The target is cytochrome C biogenesis protein, from the FCB group.

Target sequence: MVFGAISFMQNNIAYVSAKAAEQTTRTVQVKGSWVKDMKTFYDPNTNTFHFYMMDDQKTILPVVLAGAKPNNFEIANDVVAKGRYEDGAFQASEVLTKCPSKYQSKTGPQASTQQASSSYN

Starting minibinder sequence: PNFLEHGENLREAMEERYEEYLREKAGSKYEEEINRTYREFMRLADEMIRKAERAGPEDEEELQAMMERLLEIAERFRELVENA

Modelled complex:
């Protein structure tokens, strides 16, 4: 039996739905896709990137990512945001992106924030 | 939930996309359908914003449904413009 969230005890960061993320103050992970049709912008005053994502339950989650827009963000099929909900938005310290494989000619890092010596961003 | 802010962001984004369409492709194929789709979007966005301004907890499900419909209409708009 598998639910929509997978979690371990201890120090693992649970995957939760967007709605569950809105109801907790713990650090969690939310998987979904970027909502292209909503406003996306960088705020230079706070050094944050603002976007919306939608999980598989079609719940819209506003996300504030520390830092600039990830380089592969616009071509990614999936995003995973890691952070916690605060002040009306999901405050993410990290966003992982998964791009379509046909846009990559070789094996490399799948996330823009990953440390990688041979990959683009 | 910030449905008022979400509705305002959706409306603003669509206005910007429509203005871009007018600059780049006005008079192209699908013009009538594109204009109808834009007007449908704007009517529903205005309705969502109006409802969000005075919403109580009982309105959340309806506001969520309105937002989902707006995103569907936006996708159709994008498809029409891309094929124009």
């Amino acid at each position: 039996m598998v639910f929509g969230a997978i979690s371990f005890m201890q120090n693992n960061i649970a995957y939760v739905s967007a709605k569950a993320a809105e109801q907790t103050t713990r650090t969690v992970q939310v998987k979904g896709s970027w909502v292209k049709d909503m406003k996306t912008f960088y705020d230079p005053n706070t050094n944050t990137f603002h976007f919306y994502m939608m999980d598989d339950q079609k719940t819209i989650l506003p996300v504030v990512l520390a830092g600039a827009k990830p380089n592969n963000f616009e071509i990614a099929n999936d995003v995973v945001a890691k952070g916690r909900y605060e002040d009306g938005a999901f405050q993410a310290s990290e966003v992982l992106t998964k791009c379509p494989s046909k846009y990559q000619s070789k094996t490399g890092p799948q996330a823009s924030t990953q440390q990688a010596s041979s990959s683009y961003n | 939930p910030n449905f008022l802010e979400h509705g305002e962001n959706l409306r603003e984004a669509m206005e910007e996309r429509y203005e871009e369409y007018l600059r780049e492709k006005a008079g192209s194929k699908y013009e009538e359908e594109i204009n109808r789709t834009y007007r449908e979007f704007m009517r529903l966005a205005d309705e969502m914003i109006r409802k969000a301004e005075r919403a109580g907890p009982e309105d959340e499900e309806e506001l969520q449904a309105m937002m989902e419909r707006l995103l569907e209409i936006a996708e159709r708009f994008r498809e029409l413009v891309e094929n124009a």

All structures and outcomes described here are computed predictions, and none has been measured in an experiment.

## Mutant 1: N9H and L10D

On binder helix 1, N9 lies against target K39 and hydrogen-bonds to target Y52, while L10 rests on target M38. With N9H and L10D, the binder is predicted to underperform the starting design, which remains the current lead. No reliable bound structure emerges. A charged aspartate probably suits the nonpolar methionine poorly, though the histidine may also contribute.

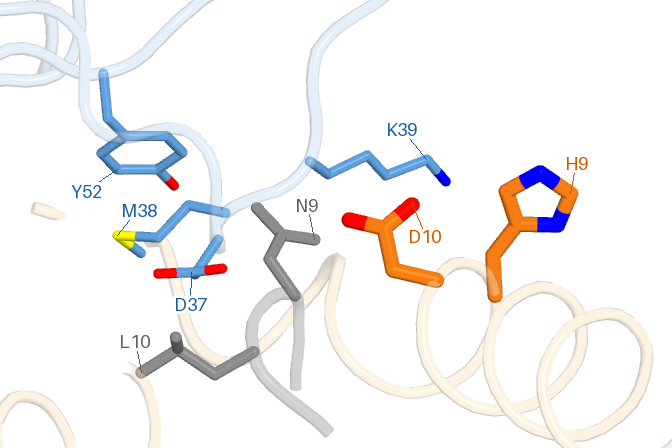
N9H and L10D near target D37, M38, K39 and Y52, with old side chains gray, new ones orange and target residues blue. Dashes in these pictures mark polar contacts in a single prediction; a bond that most other predictions lack is treated as absent in the text.

## Mutant 2: E68D and L71Y

On binder helix 3, E68 grazes target K58 and L71 contacts target V35. Together, E68D and L71Y reduce predicted binding and leave the binder's placement uncertain. The tyrosine may be too bulky, or the shorter acid may fall out of the lysine's reach.

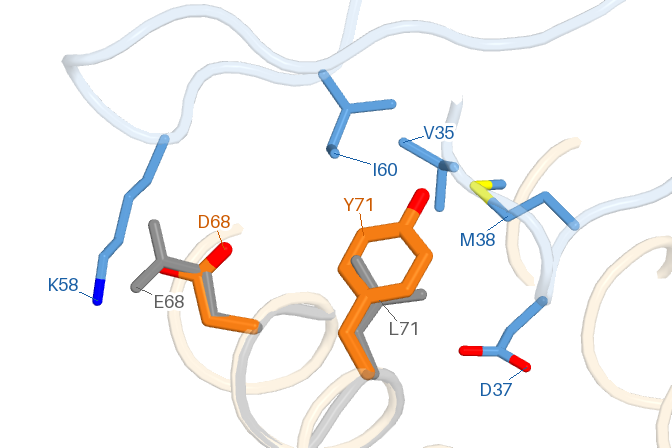
E68D and L71Y with target V35, D37, M38, K58 and I60.

## Mutant 3: A13Y

Binder A13 sets its methyl group against target M38. The A13Y variant's engagement with the target is expected to fade. Its bound geometry is unresolved, but an aromatic ring plausibly needs more room than this site offers.

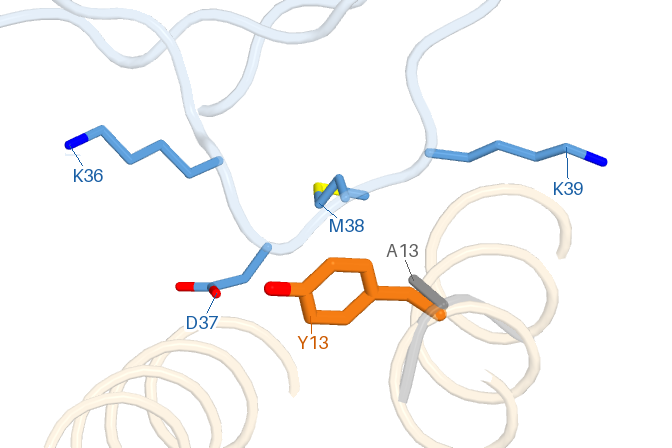
A13Y beside target K36, D37, M38 and K39.

## Mutant 4: M14R and M67L

Binder M14 has no consistent target partner, while M67 leans on target I60. With M14R and M67L, the binder is predicted to outperform the current lead by a wide margin, and both mutations carry forward.

R14 forms a salt bridge with target D37, and L67 keeps the contact with target I60. Elsewhere, binder E5 gains a hydrogen bond to target Y52, L10 reaches target D37, and L71 trades target V35 for M54. The new charge pair could help, as could a less flexible side chain at 67, but this mutant cannot separate them.

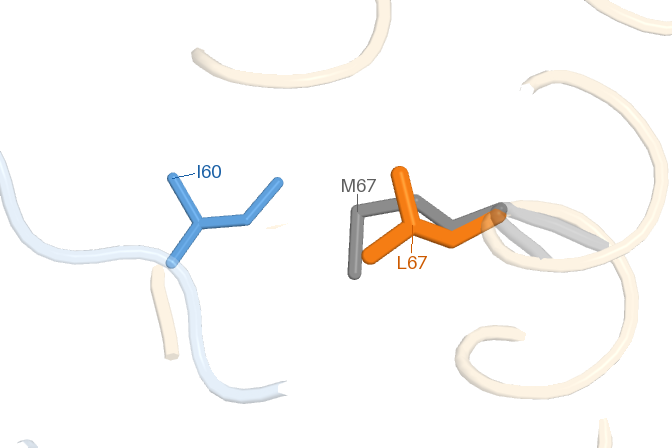
M67L beside target I60.

## Mutant 5: R17K and Q64I

In the current lead, R17 and Q64 hydrogen-bond to the target backbone at K36 and K58, respectively. R17K with Q64I sharply reduces modelled binding, leaving no dependable complex. Both bonds may suffer, since isoleucine has no polar group and lysine offers fewer bonding geometries than arginine.

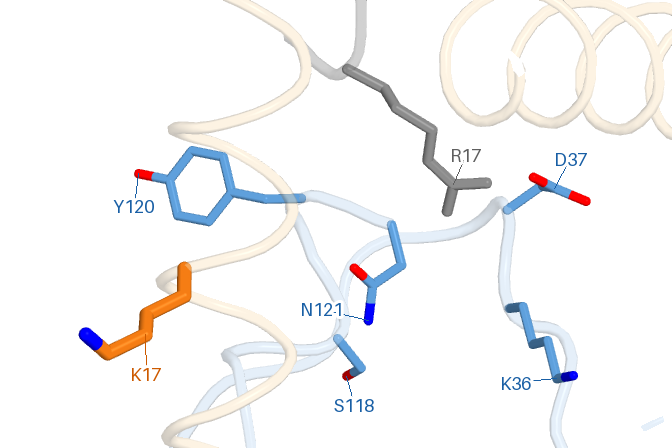
R17K near target K36 and D37.

## Mutant 6: L10H and A13R

Binder L10 touches target D37 and M38, and A13 shares that methionine. With L10H and A13R, predicted engagement falls steeply, and the binder cannot be placed with confidence. Crowding a nonpolar contact with polar or charged groups is a likely cause.

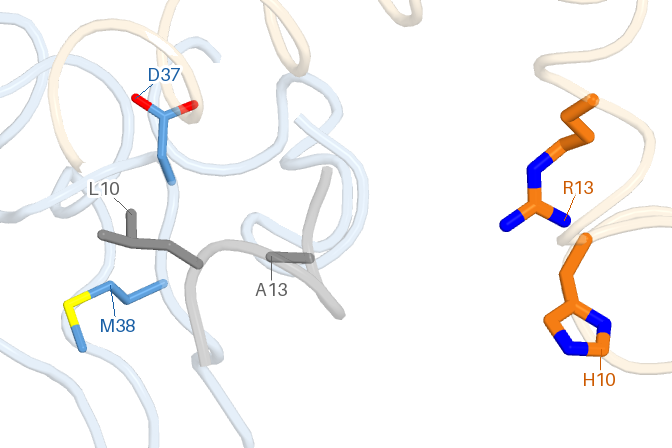
L10H and A13R around target D37 and M38.

## Mutant 7: E68L

Binder E68 lies along target K58. With E68L alone, the binder is predicted to underperform the current lead. L68 contacts target M54 and K58, but binder L71 loses its packing against target M54, as does E12 against target K39. Those losses, along with the removal of a negative charge near a lysine, may outweigh the added nonpolar contact.

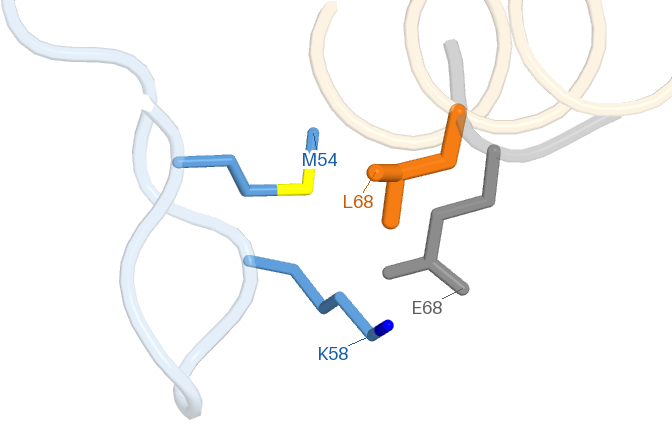
E68L with target M54 and K58.

## Mutant 8: E16F and R78K

Binder E16 makes no lasting target contact, whereas R78 forms a salt bridge with target D37. In this binder, E16F and R78K greatly reduce predicted binding, and no clear pose results. Lysine preserves the charge, so arginine's reach and forked tip may matter, although the phenylalanine could also be responsible.

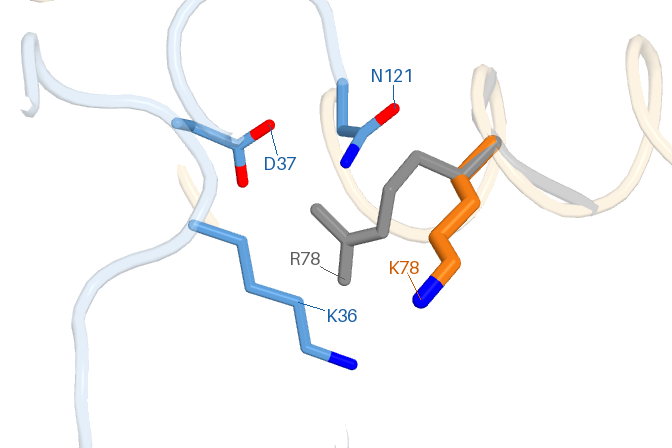
R78K near target K36, D37 and N121.

## Mutant 9: N9M and E20V

Binder N9 sits against target M38 and K39 and hydrogen-bonds to the latter's backbone. Binder E20 has no regular partner. The N9M and E20V variant's engagement is expected to fade markedly. The new contacts are uncertain, but methionine cannot reproduce asparagine's amide bonding, which may explain the drop.

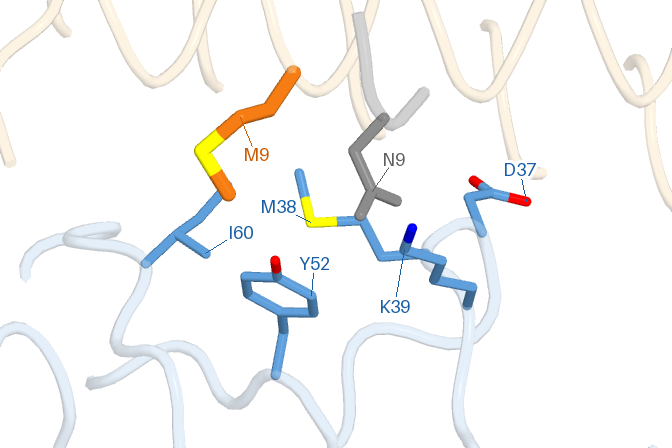
N9M among target D37, M38, K39, Y52 and I60.

## Mutant 10: R17Q and R78T

Two binder arginines hold the same target loop, R17 at the backbone of target K36 and R78 at the carboxylate of target D37. With R17Q and R78T, the binder is predicted to fall far behind the current lead, with no settled pose. Shorter, neutral side chains probably sacrifice both reach and attraction to the aspartate.

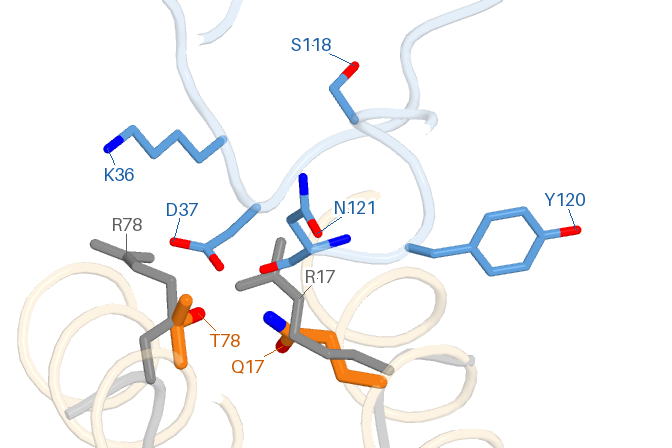
R17Q and R78T near target K36 and D37.

## Mutant 11: E12W and L67Y

Binder E12 runs alongside target K39 and forms a salt bridge with it, while L67 meets target I60. E12W with L67Y strongly reduces computed binding and yields no trustworthy structure. Tryptophan cannot keep the charge pair, and either ring might be difficult to accommodate.

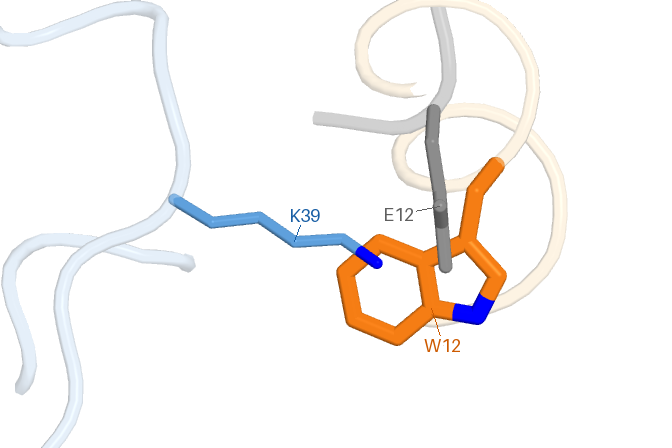
E12W beside target K39.

## Mutant 12: L10M and R14Q

Binder L10 contacts target D37 and M38, and R14 pairs with that same aspartate. With L10M and R14Q, predicted engagement weakens greatly, and the bound arrangement is unclear. Methionine may fit less snugly than branched leucine, and glutamine gives up the charge, but neither mutation can be blamed individually.

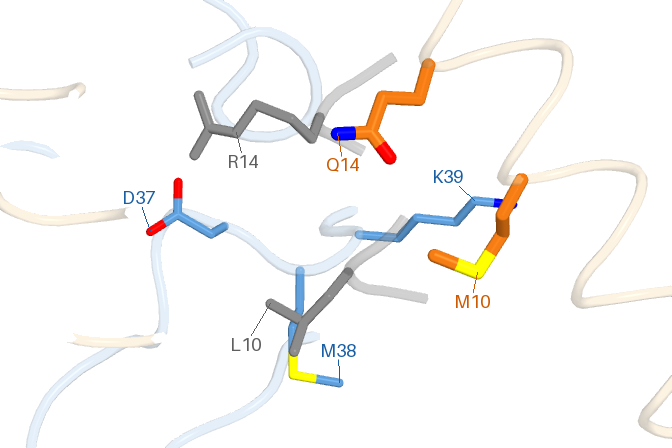
L10M and R14Q with target D37, M38 and K39.

## Mutant 13: R17K and R78N

Binder R17 bonds to the backbone of target K36, and R78 bridges to target D37. Carrying R17K and R78N, the binder is predicted to underperform the current lead severely. No reliable complex is available to inspect, but the result suggests that a lysine and an amide cannot stand in for the two arginines.

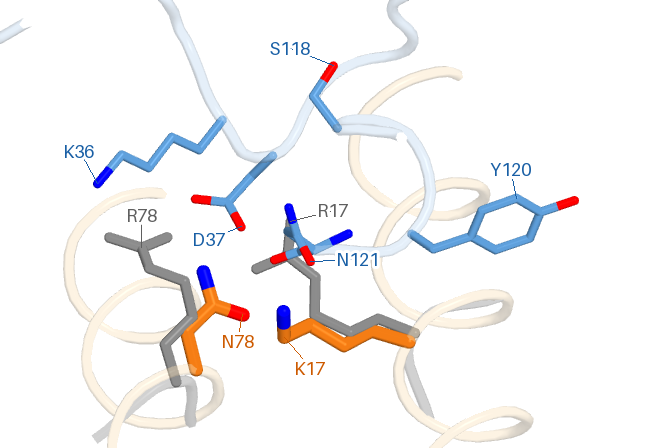
R17K and R78N near target K36 and D37.

## Mutant 14: E5R and R78K

Binder E5 hydrogen-bonds to target Y52, while R78 pairs with target D37. In this binder, E5R and R78K sharply reduce predicted binding and leave the pose undetermined. A second large loss involving R78K adds suspicion, though reversing the charge at position 5 could be costly too.

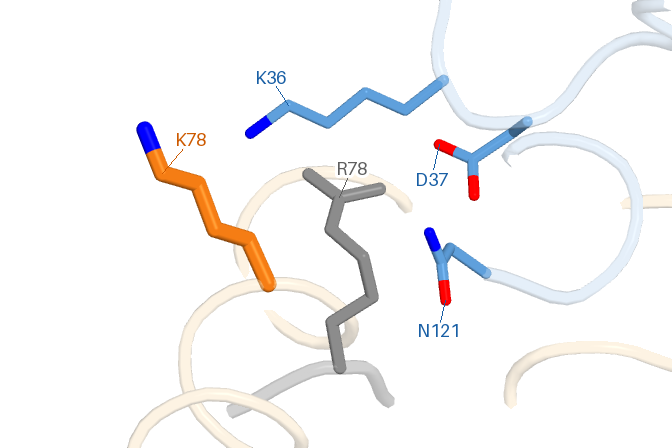
R78K with target K36, D37 and N121.

## Mutant 15: A13V and E68L

Binder A13 touches target M38, and E68 rests against target K58. The A13V and E68L variant's engagement is expected to intensify, and it becomes the current lead with both mutations.

V13 spans target D37, M38 and K39, while L68 contacts target M54 and K58. Binder N9 takes over from E5 in hydrogen-bonding to target Y52, L71 leaves target M54, and R78 settles against target K36 despite their like charges.

Since E68L alone lowers predicted binding, the comparison credits A13V, at least alongside L68. Valine seems to fill space that alanine leaves empty, without the bulk of tyrosine or arginine.

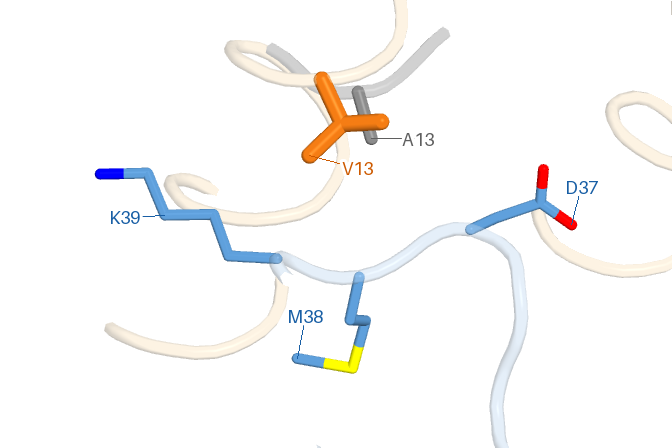
A13V beside target D37, M38 and K39.

## Mutant 16: R17P and L67F

Binder R17 now engages both the backbone of target K36 and the charge of target D37, and L67 contacts target I60. With R17P and L67F, the binder is predicted to trail the current lead by a long way, without a convincing pose. Proline cannot make those bonds and may distort helix 1, while phenylalanine may crowd position 67.

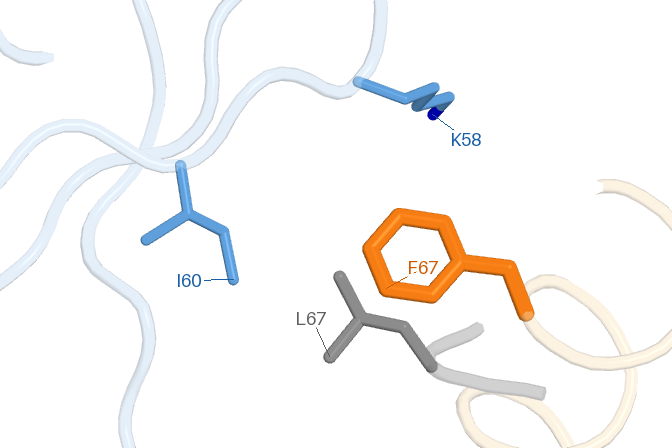
L67F near target K58 and I60.

## Mutant 17: E5F and Q64Y

Binder E5 only brushes target Y52, whereas Q64 hydrogen-bonds to the backbone of target K58. E5F with Q64Y greatly reduces modelled binding, and the new contacts cannot be assigned. Losing the glutamine's bond would fit both this result and mutant 5, although each includes a second mutation.

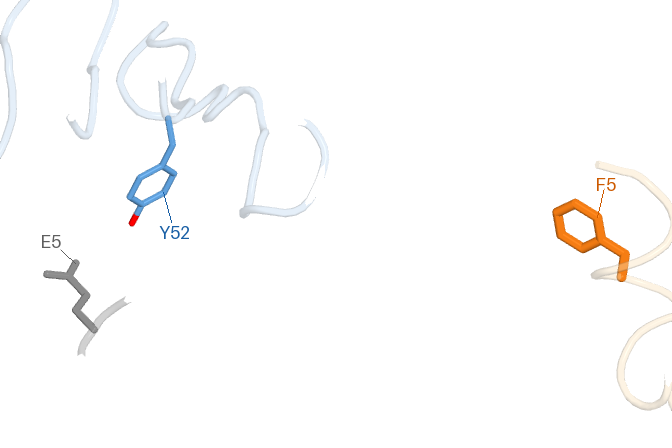
E5F beside target Y52.

## Mutant 18: R14A

Binder R14 forms a salt bridge with target D37. The R14A variant's engagement is predicted to intensify greatly, making it the current lead.

A14 has no stable target contact, and binder N9 loses its packing against target Y52 while keeping the hydrogen bond. These contacts do not explain the gain. Perhaps a third arginine is one too many around an aspartate already paired with binder R17 and R78. The result also cautions against crediting the salt bridge for mutant 4, or blaming its loss for mutant 12.

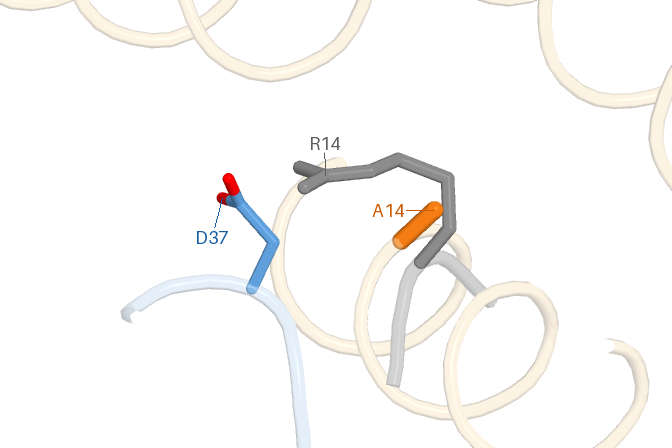
R14A near target D37.

## Mutant 19: E15R and E61A

Neither binder E15 nor E61 contacts the target consistently. With E15R and E61A, the binder is predicted to perform much like the current lead, which is retained. The new side chains also lack steady partners, which probably explains why the charge changes matter so little.

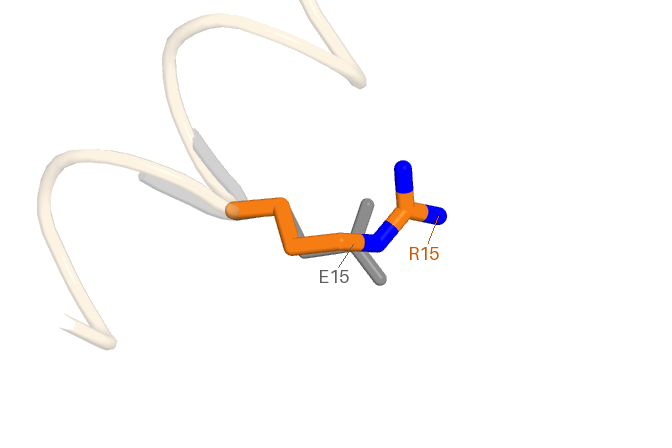
E15R, with no target residue close enough to be drawn.

## The resulting design

Mutant 18 ranks best overall, with predicted binding far better than that of the starting design. It differs from the start by A13V, M14A, M67L and E68L.

Final sequence: PNFLEHGENLREVAEERYEEYLREKAGSKYEEEINRTYREFMRLADEMIRKAERAGPEDEEELQAMLLRLLEIAERFRELVENA

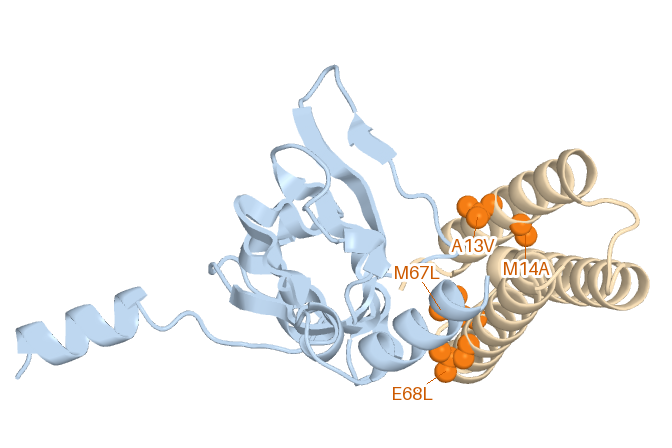
The whole final complex, with the target pale blue, the binder pale orange and side chains that differ from the start as orange spheres.

## What this target wants from a binder

The predictions favor a binder that surrounds the target loop from K36 to K39. On helix 1, leucine at 10 and valine at 13 provide compact nonpolar surfaces around target M38, and H6 touches target M38 and I60. Asparagine at 9 hydrogen-bonds to target Y52 and the K39 backbone, while glutamate at 12 pairs with that lysine's charge. Arginines at 17 and 78 form salt bridges with target D37, which also rests against binder A74. Every mutant replacing either arginine fares far worse, though always with two mutations present. In the final setting, position 14 favors alanine over another arginine.

Along the target's strands, the predictions favor glutamine at binder position 64 to bond with the backbone of target K58. Leucine at 68 covers target M54 and K58, but is part of a gain only alongside V13. Leucine at 67 accompanies a large gain, although its own contribution is not isolated and it is not among the final design's main contacts.

The predictions argue against large side chains at binder position 13. Less directly, paired mutations argue against polar residues at 10, proline at 17, aromatic rings at 64, 67 or 71, and giving up the polar bonds at 9, 12 or 64.